Antibody edits against a KTSC domain-containing protein from Mesorhizobium

An arginine stood in a loop of the target, close to a cluster of aromatic side chains and followed in sequence by an asparagine and a glutamine. The target was a KTSC domain-containing protein from Mesorhizobium, possibly a single domain of it, and the binder was an antibody Fv. All structures and all changes in binding described here were computed, and none was checked by experiment.

Target sequence: MPSTSIRRTEYDPERKTLSVWFVASGKRYQFEDVPPETFAQFRAAFAKGRFFNDHIRNQFRYRLVGTQ

Starting design: VH: QVQLQQSGAELVKPGASVKLSCTPSGFPLTSLSMQWVKQRPEQGLEWIGRILAATNNTKYDPKFQGKATITADTSSNTAYLQLSSLTSEDTAVYYCASGIISLGASNRFDYWGQGTTVTVSS VL: DIEMTQSPSSLGVSVGEKVTMSCKSSQNLLDIFNGKNELAWYQQKPGQSPKLLIYWASTRFSGVPDRFTGTGSGTDFTLTISSVKAEDLAVYYCQQGLSVLLTFGAGTKLELK

This is the structural model for those sequences.
Amino acid sequence: MPSTSIRRTEYDPERKTLSVWFVASGKRYQFEDVPPETFAQFRAAFAKGRFFNDHIRNQFRYRLVGTQ
Amino acid sequence: QVQLQQSGAELVKPGASVKLSCTPSGFPLTSLSMQWVKQRPEQGLEWIGRILAATNNTKYDPKFQGKATITADTSSNTAYLQLSSLTSEDTAVYYCASGIISLGASNRFDYWGQGTTVTVSS
Amino acid sequence: DIEMTQSPSSLGVSVGEKVTMSCKSSQNLLDIFNGKNELAWYQQKPGQSPKLLIYWASTRFSGVPDRFTGTGSGTDFTLTISSVKAEDLAVYYCQQGLSVLLTFGAGTKLELK
């Protein structure tokens, strides 16, 4: 899944919500119930697009929040 | 080509608990999604839940919340399904199944264990 | 939850016949992140574990004969066996992997006439 380029992430540890902005689509998606430990692993990952595809995509409920 | 070896058959009494194991060969558990599926006699397949051992993330079907507990021990390369407060409705074959995470297979059942029969007898 | 509805529940065929069976989902199964329909088909022969036949709606898993073909997209999916063999006697299940909660259809039982 090499086309998953991530421009930005934000994490709210109290709500356990992860926002991800994608380069290609310009869209922001918010993922629900993401554990802080999972975000720490995501933040530390060398290839964030790979981590997203392996460990985030279809593992947490999400919604579209905005378009750039 | 992942082979999954499951623990042996269980004959148990109502109210007891049982812990089933599933050990992949040739792959580290952290490279796999590990799924658990229930099949009652002559019935369909019911997804129980899964664990991603690399991130220690679990999900359960709401029907199995409080009934099933899925864990993984990366040092022994083994995943577990614990079933509590057993009743006759828990008599079934329990399968583990897996997919290779890096191939995009986290949410499907590419390789299956042989199944473990649990019989709950009053 | 995404409901998966399979039809027919059972189907009688003769060796050499073409068979189709349907799987319908209550929600669109297109994964917007990879462009794939997250729909898989499994075969379970009597007394055996299930095994994967088709994933992403139409991709055959390794070792699956060419007579098995998956088609469809969105909410409507079909498994076709172009020329049934005796060894194809089984229950066939569809399964969605789009939701965080995975679900199977109830199965289509393929029987010889």

Residues were numbered sequentially along each chain, without an antibody numbering scheme. In the starting model, the light chain met the target's Arg57 and the aromatic cluster, while the heavy chain met Gln59 and helical residues including Gln41, Asp54 and His55. Each candidate was made from the best design so far, the incumbent, and compared with it.

The first candidate carried heavy-chain Arg50→Leu/Thr55→Met, both in CDR-H2. Arg50 had hydrogen-bonded to the target's Gln59, and Thr55 had rested against its His55. The pair was expected to weaken binding greatly, and the model could not place the antibody with confidence. Leucine cannot make the arginine's hydrogen bond, and methionine is much longer than threonine, so either edit could have been responsible.

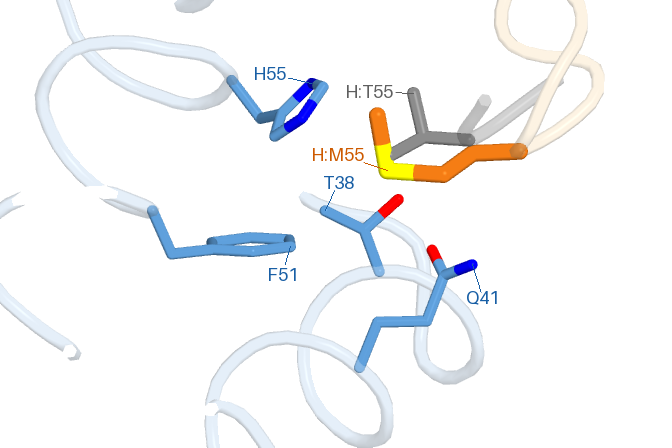
Heavy-chain Thr55→Met laid onto the earlier pose, with the old side chain gray, the new one orange and target Thr38, Gln41, Phe51 and His55 blue. Each close-up shows one of several predicted models, with close polar atoms joined by dashes; the text counts only contacts that most of the models share.

The next candidate combined heavy-chain Ile101→Leu with light-chain Glu38→Asp. Ile101, in CDR-H3, had lain against the target's Asp54 and His55, and Glu38, in CDR-L1, had formed a salt bridge with its Arg57. This variant was thought to leave the antibody far less able to bind. No reliable pose emerged. Both edits kept the chemical class of the side chain, which suggested a problem of shape or of where the charge sat.

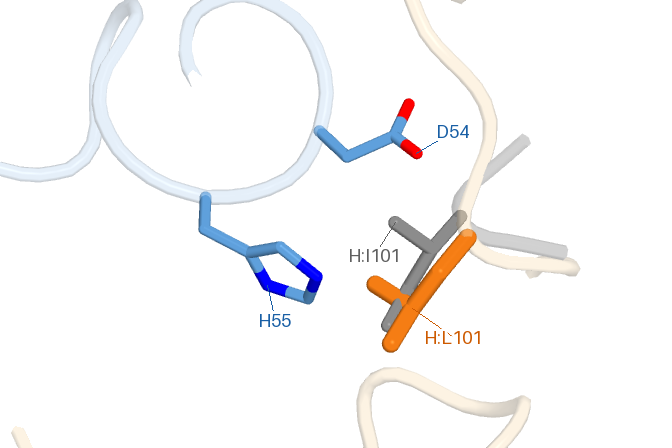
Heavy-chain Ile101→Leu laid onto the earlier pose, beside target Asp54 and His55.

Heavy-chain Ser102→Tyr came together with light-chain Phe33→Gln. Ser102 had made a backbone hydrogen bond to the target's Arg50, while Phe33, in CDR-L1, had nestled among the target's Phe22, Tyr29, Phe31, Phe52, Arg57 and Tyr62. With these edits, predicted binding suffered badly, and the pose became uncertain. A polar amide seemed a poor match for an aromatic pocket, although the bulky new tyrosine might also have disturbed CDR-H3.

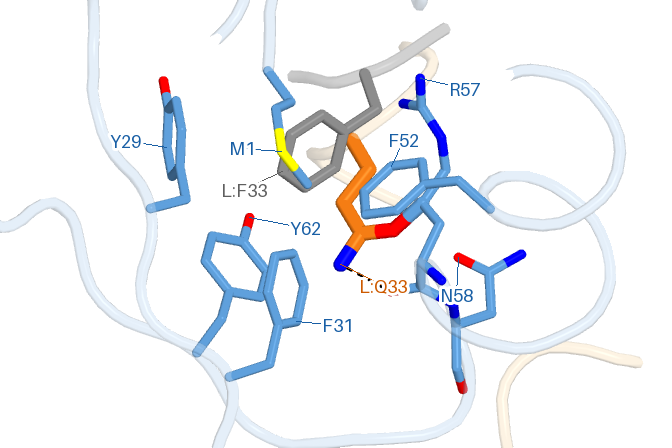
Light-chain Phe33→Gln with target residues including Tyr29, Phe31, Phe52, Arg57 and Tyr62.

Heavy-chain Leu52→Arg stood alone, replacing a CDR-H2 leucine that had leaned on the target's Gln59. The variant was judged likely to bind far less avidly than the incumbent. In the model, the arginine still lay against Gln59 and made hydrogen bonds to it, to His55 and to the backbone of Asp54. These contacts did not explain the loss. The cost of confining a long, charged side chain and stripping away its water may have outweighed them.

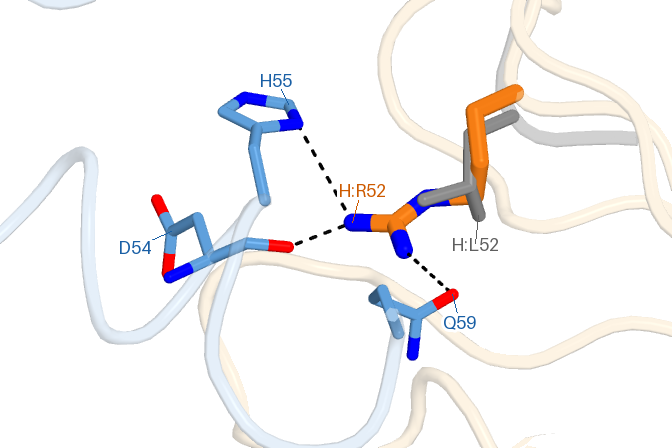
Heavy-chain Leu52→Arg with target Asp54, His55 and Gln59.

Heavy-chain Asn107→Pro altered a CDR-H3 residue that had hydrogen-bonded to the target's Gln59 and to the backbone of its Asn58. The edit was expected to weaken binding severely, and it yielded no dependable model of the complex. Proline has no hydrogen-bond donor and restricts the backbone, so it probably removed the asparagine's bonds and may have reshaped the loop as well.

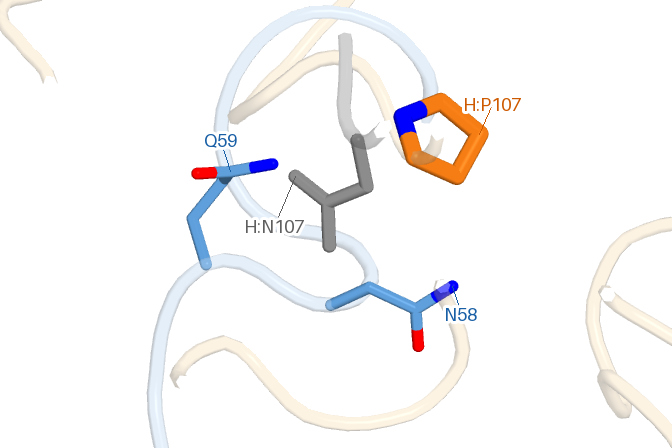
Heavy-chain Asn107→Pro laid onto the earlier pose, beside target Asn58 and Gln59.

Heavy-chain Ile101→Leu then returned by itself, again replacing the isoleucine that had touched the target's Asp54 and His55. This variant was thought to leave the antibody about as able to bind as before, and it was not kept. The leucine held on to Asp54 but lost His55. Elsewhere, heavy-chain Thr55 reached the target's Gln41 and heavy-chain Ser106 hydrogen-bonded to Gln59, perhaps in compensation. The earlier loss with this edit therefore pointed to light-chain Glu38→Asp, or to the combination.

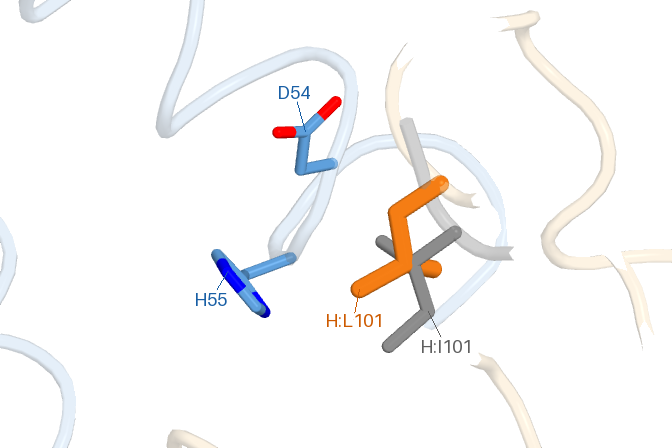
Heavy-chain Ile101→Leu with target Asp54 and His55.

Light-chain Phe33→Tyr/Val100→Ile enlarged each side chain a little. Phe33 had occupied the aromatic pocket, and Val100, in CDR-L3, had sat against the target's Gln59 and Phe60. As for this pair, computed binding fell steeply, with no trustworthy pose to inspect. The pocket may have had no room or partner for a hydroxyl, or the extra carbon at position 100 may have crowded the target's loop.

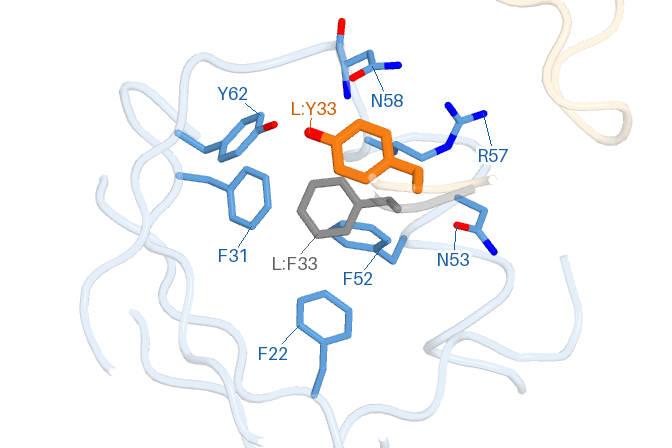
Light-chain Phe33→Tyr laid onto the earlier pose, among target residues including Phe22, Phe31, Phe52, Arg57 and Tyr62.

Heavy-chain Asn107→Glu revisited the asparagine that had bonded to the target's Asn58 backbone and Gln59. The variant was considered likely to bind much less avidly than the incumbent, and its placement was unresolved. Glutamate is longer, is charged and can normally only accept hydrogen bonds. Taken with the proline result, this suggested that the position needed a short, neutral amide able to donate as well as accept.

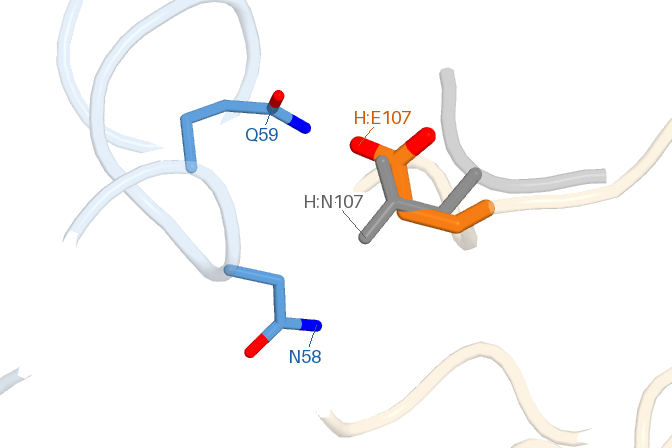
Heavy-chain Asn107→Glu laid onto the earlier pose, beside target Asn58 and Gln59.

Heavy-chain Thr55→Ile replaced the threonine that had rested against the target's His55. The edit was expected to improve binding, and this candidate became the incumbent. The isoleucine kept His55 and also reached Gln41 and Phe51. It has threonine's branched shape but is larger and wholly nonpolar, so it probably covered this helical patch more fully without asking the loop to move.

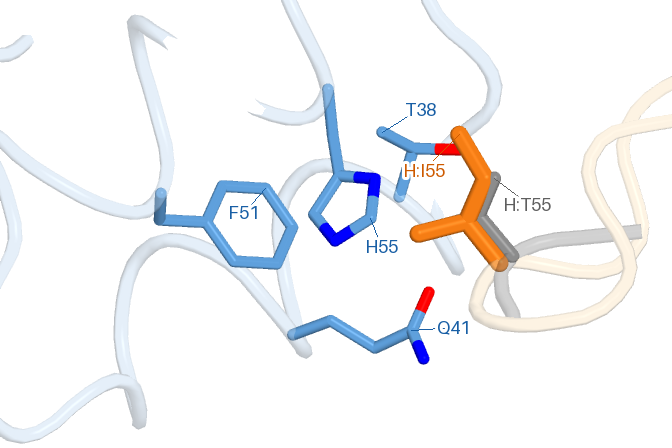
Heavy-chain Thr55→Ile with target Thr38, Gln41, Phe51 and His55.

Light-chain Glu38→Gln removed the charge from the glutamate that had paired with the target's Arg57. The variant was thought to leave the antibody roughly as able to bind, so the incumbent stayed. The glutamine made no lasting contact with the target, and light-chain Asp31 lost its hydrogen bond to Asn58. The salt bridge at position 38 thus seemed dispensable, perhaps because Asp31 also paired with Arg57. If aspartate had done harm here earlier, a lost salt bridge alone was unlikely to be the reason.

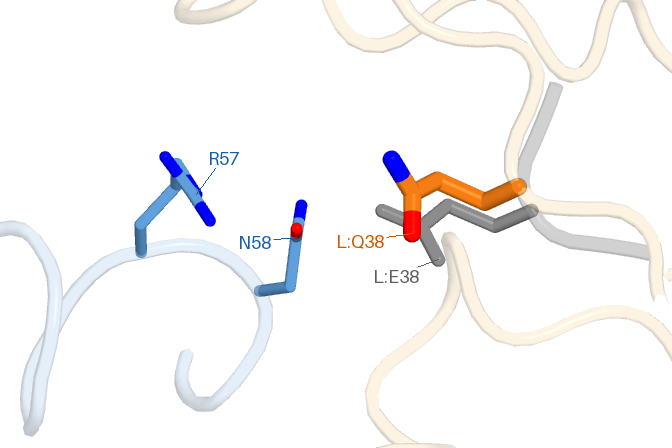
Light-chain Glu38→Gln with target Arg57 and Asn58.

Heavy-chain Leu103→Lys was joined to light-chain Ile32→Val. Leu103, in CDR-H3, had made no persistent contact with the target, whereas Ile32, in CDR-L1, had touched its Tyr29 and Tyr62. Here predicted binding improved, and both edits joined heavy-chain Ile55 in the new incumbent. The lysine likewise stayed clear of the target, and the valine kept Tyr29 but gave up Tyr62. The contacts did not account for the gain, and neither edit could be credited separately.

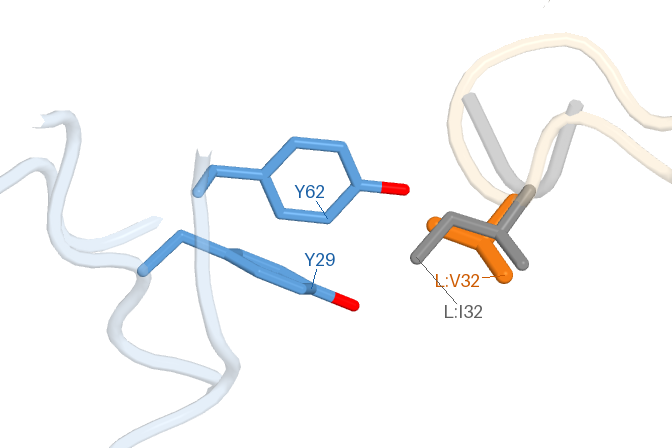
Light-chain Ile32→Val with target Tyr29 and Tyr62.

Light-chain Asp31→Ile/Phe33→Leu changed near neighbours in CDR-L1. Asp31 had made a salt bridge with the target's Arg57 and a hydrogen bond to Asn58, and Phe33 had filled the aromatic pocket. The variant was judged likely to bind far less avidly than the incumbent, and no convincing complex was obtained. Isoleucine could supply neither polar interaction and leucine lacked the flat ring, so the loop may have lost its polar and its aromatic hold together.

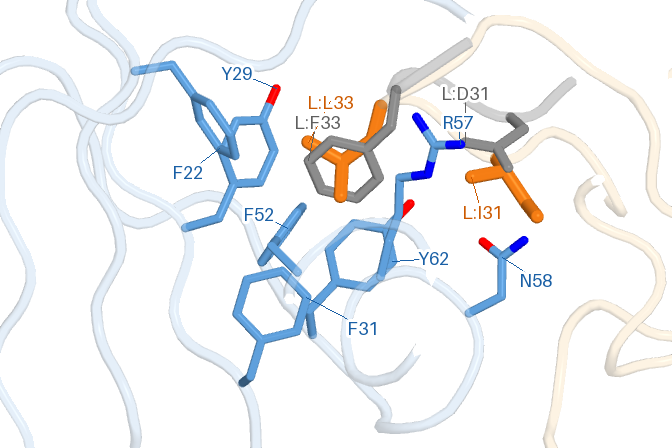
Light-chain Phe33→Leu/Asp31→Ile with target residues including Phe22, Tyr29, Phe52, Arg57, Asn58 and Tyr62.

Heavy-chain Ser106→Glu changed a CDR-H3 serine that had only grazed the target's Asp54 and Gln59. The edit was expected to weaken binding sharply, and it left the pose in doubt. A longer, negative side chain beside Asp54 could have brought both crowding and repulsion. A residue with little contact of its own could evidently still matter, perhaps by being small.

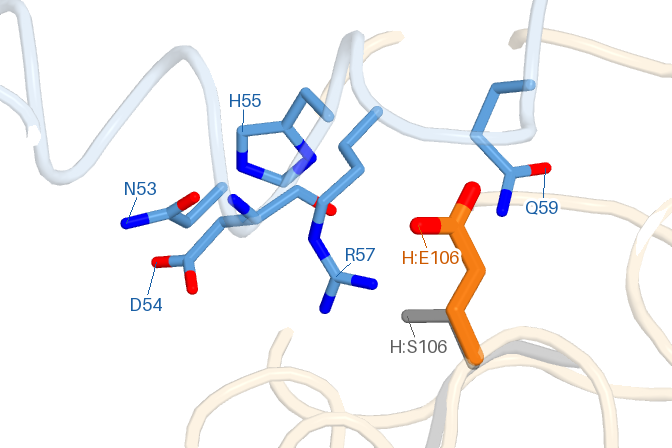
Heavy-chain Ser106→Glu laid onto the earlier pose, near target Asn53, Asp54, His55, Arg57 and Gln59.

Heavy-chain Asn57→His accompanied light-chain Phe33→Ile. Asn57, in CDR-H2, had brushed the target's Pro35 and Phe60, and Phe33 had sat in the aromatic pocket. This variant was thought to leave the antibody much less able to bind. The histidine settled against Phe60, and the isoleucine retained the pocket contacts except Phe31. Light-chain Asn34 gained contact with Arg57, but heavy-chain Ala54 lost its backbone hydrogen bond to Gln41. An underfilled pocket and a shifted CDR-H2 were both plausible causes.

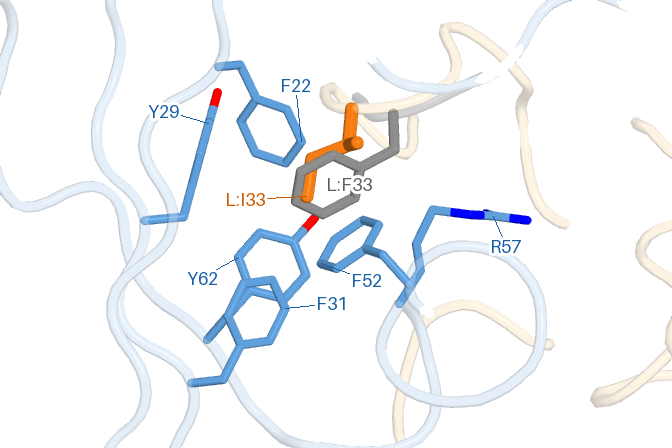
Light-chain Phe33→Ile with target Phe22, Tyr29, Phe31, Phe52, Arg57 and Tyr62.

Heavy-chain Ile55→Glu was paired with light-chain Asn34→Gly. Ile55 had covered the target's Gln41, Phe51 and His55, while Asn34, in CDR-L1, had lightly met its Arg57. On this pairing, modelled binding suffered heavily, and the antibody could not be positioned reliably. A carboxylate probably suited the surface of Phe51 poorly, and glycine might have loosened the loop right beside light-chain Phe33.

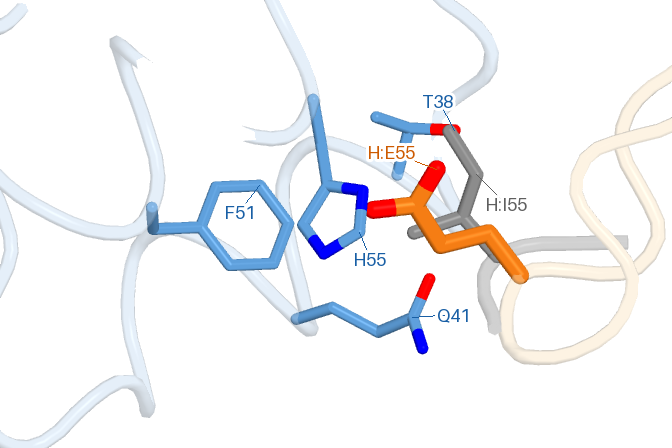
Heavy-chain Ile55→Glu laid onto the earlier pose, beside target Thr38, Gln41, Phe51 and His55.

Heavy-chain Ile55→Tyr/Ser106→Tyr put rings in place of the isoleucine on the helical patch and the serine at the edge of the target's Asp54 and Gln59. The variant was considered likely to bind far less avidly than the incumbent. No well-defined pose resulted. Either ring might have been too large for its space, which at position 106 would agree with the glutamate result.

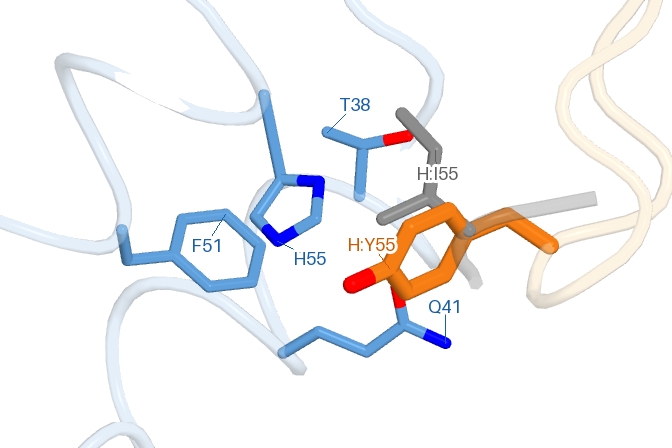
Heavy-chain Ile55→Tyr with target Thr38, Gln41, Phe51 and His55.

Heavy-chain Leu52→Ile came with light-chain Leu101→Pro. Leu52 had leaned on the target's Gln59, and Leu101, in CDR-L3, had skimmed its Arg61. The pair was expected to weaken binding greatly. The isoleucine only just reached His55 and Gln59, and the proline held no contact. Light-chain Leu98 gained a backbone hydrogen bond to Asn58, but light-chain Val100 lost Gln59 and Phe60, and heavy-chain Ala54 lost its bond to Gln41. Changes in both chains suggested that the antibody had seated differently, though either edit could have caused this.

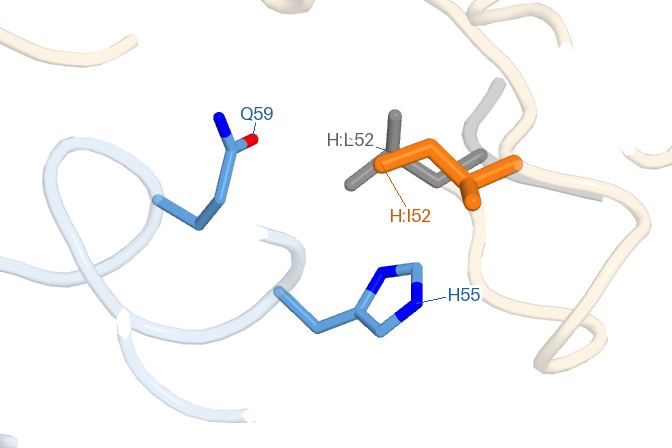
Heavy-chain Leu52→Ile with target His55 and Gln59.

Heavy-chain Ser106→Lys/Asn107→Tyr replaced the serine near the target's Asp54 and the asparagine bonded to its Asn58 backbone and Gln59. This variant was thought to leave the antibody far less able to bind, and its pose was unreliable. Lysine might have paired with Asp54, but any such benefit did not rescue the candidate. Added bulk and loss of the amide were the likely problems, consistent with earlier edits at both positions.

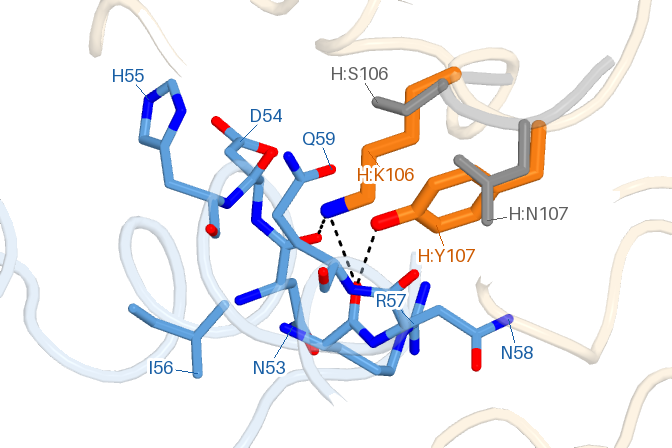
Heavy-chain Asn107→Tyr/Ser106→Lys with target residues including Asp54, His55, Arg57, Asn58 and Gln59.

The best design overall carried heavy-chain Thr55→Ile/Leu103→Lys and light-chain Ile32→Val. It was predicted to bind far better than the starting design, and its interface was modelled with confidence. In that model, heavy-chain Lys59 also hydrogen-bonded to the backbone of the target's Gln59, and light-chain Val100 extended to Arg61.

Final design: VH: QVQLQQSGAELVKPGASVKLSCTPSGFPLTSLSMQWVKQRPEQGLEWIGRILAAINNTKYDPKFQGKATITADTSSNTAYLQLSSLTSEDTAVYYCASGIISKGASNRFDYWGQGTTVTVSS VL: DIEMTQSPSSLGVSVGEKVTMSCKSSQNLLDVFNGKNELAWYQQKPGQSPKLLIYWASTRFSGVPDRFTGTGSGTDFTLTISSVKAEDLAVYYCQQGLSVLLTFGAGTKLELK

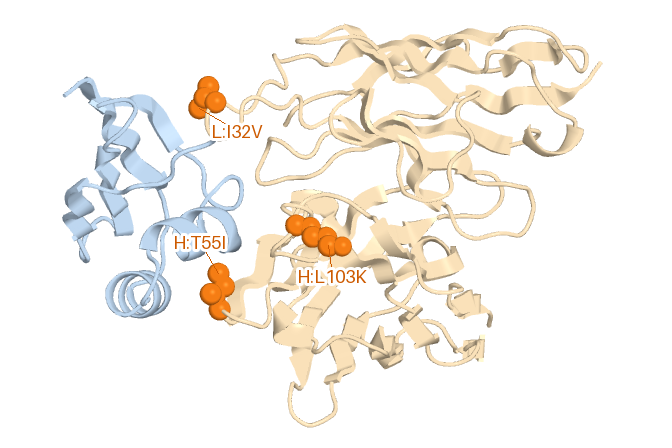
The whole final complex, with the target pale blue, the binder pale orange and the side chains that differ from the start as orange spheres.

The predictions favored phenylalanine at light-chain 33 in the target's aromatic pocket, although every replacement there came with a second edit. Beside it they favored keeping light-chain Asp31 against Arg57 and Asn58, also never edited alone, with glutamate or glutamine at light-chain 38. Around the target's Gln59 they favored the short amide of heavy-chain Asn107 and nonpolar heavy-chain Leu52, with heavy-chain Arg50 and light-chain Val100 retained on less direct evidence. The Gln41, Phe51 and His55 patch was best served by a branched, nonpolar isoleucine at heavy-chain 55, while heavy-chain 101 accepted isoleucine or leucine. Heavy-chain Lys103 and light-chain Val32 were favored as a pair. The predictions argued against charge or bulk at heavy-chain 106, against replacing the amide at heavy-chain 107, and against arginine at heavy-chain 52, even with its added hydrogen bonds.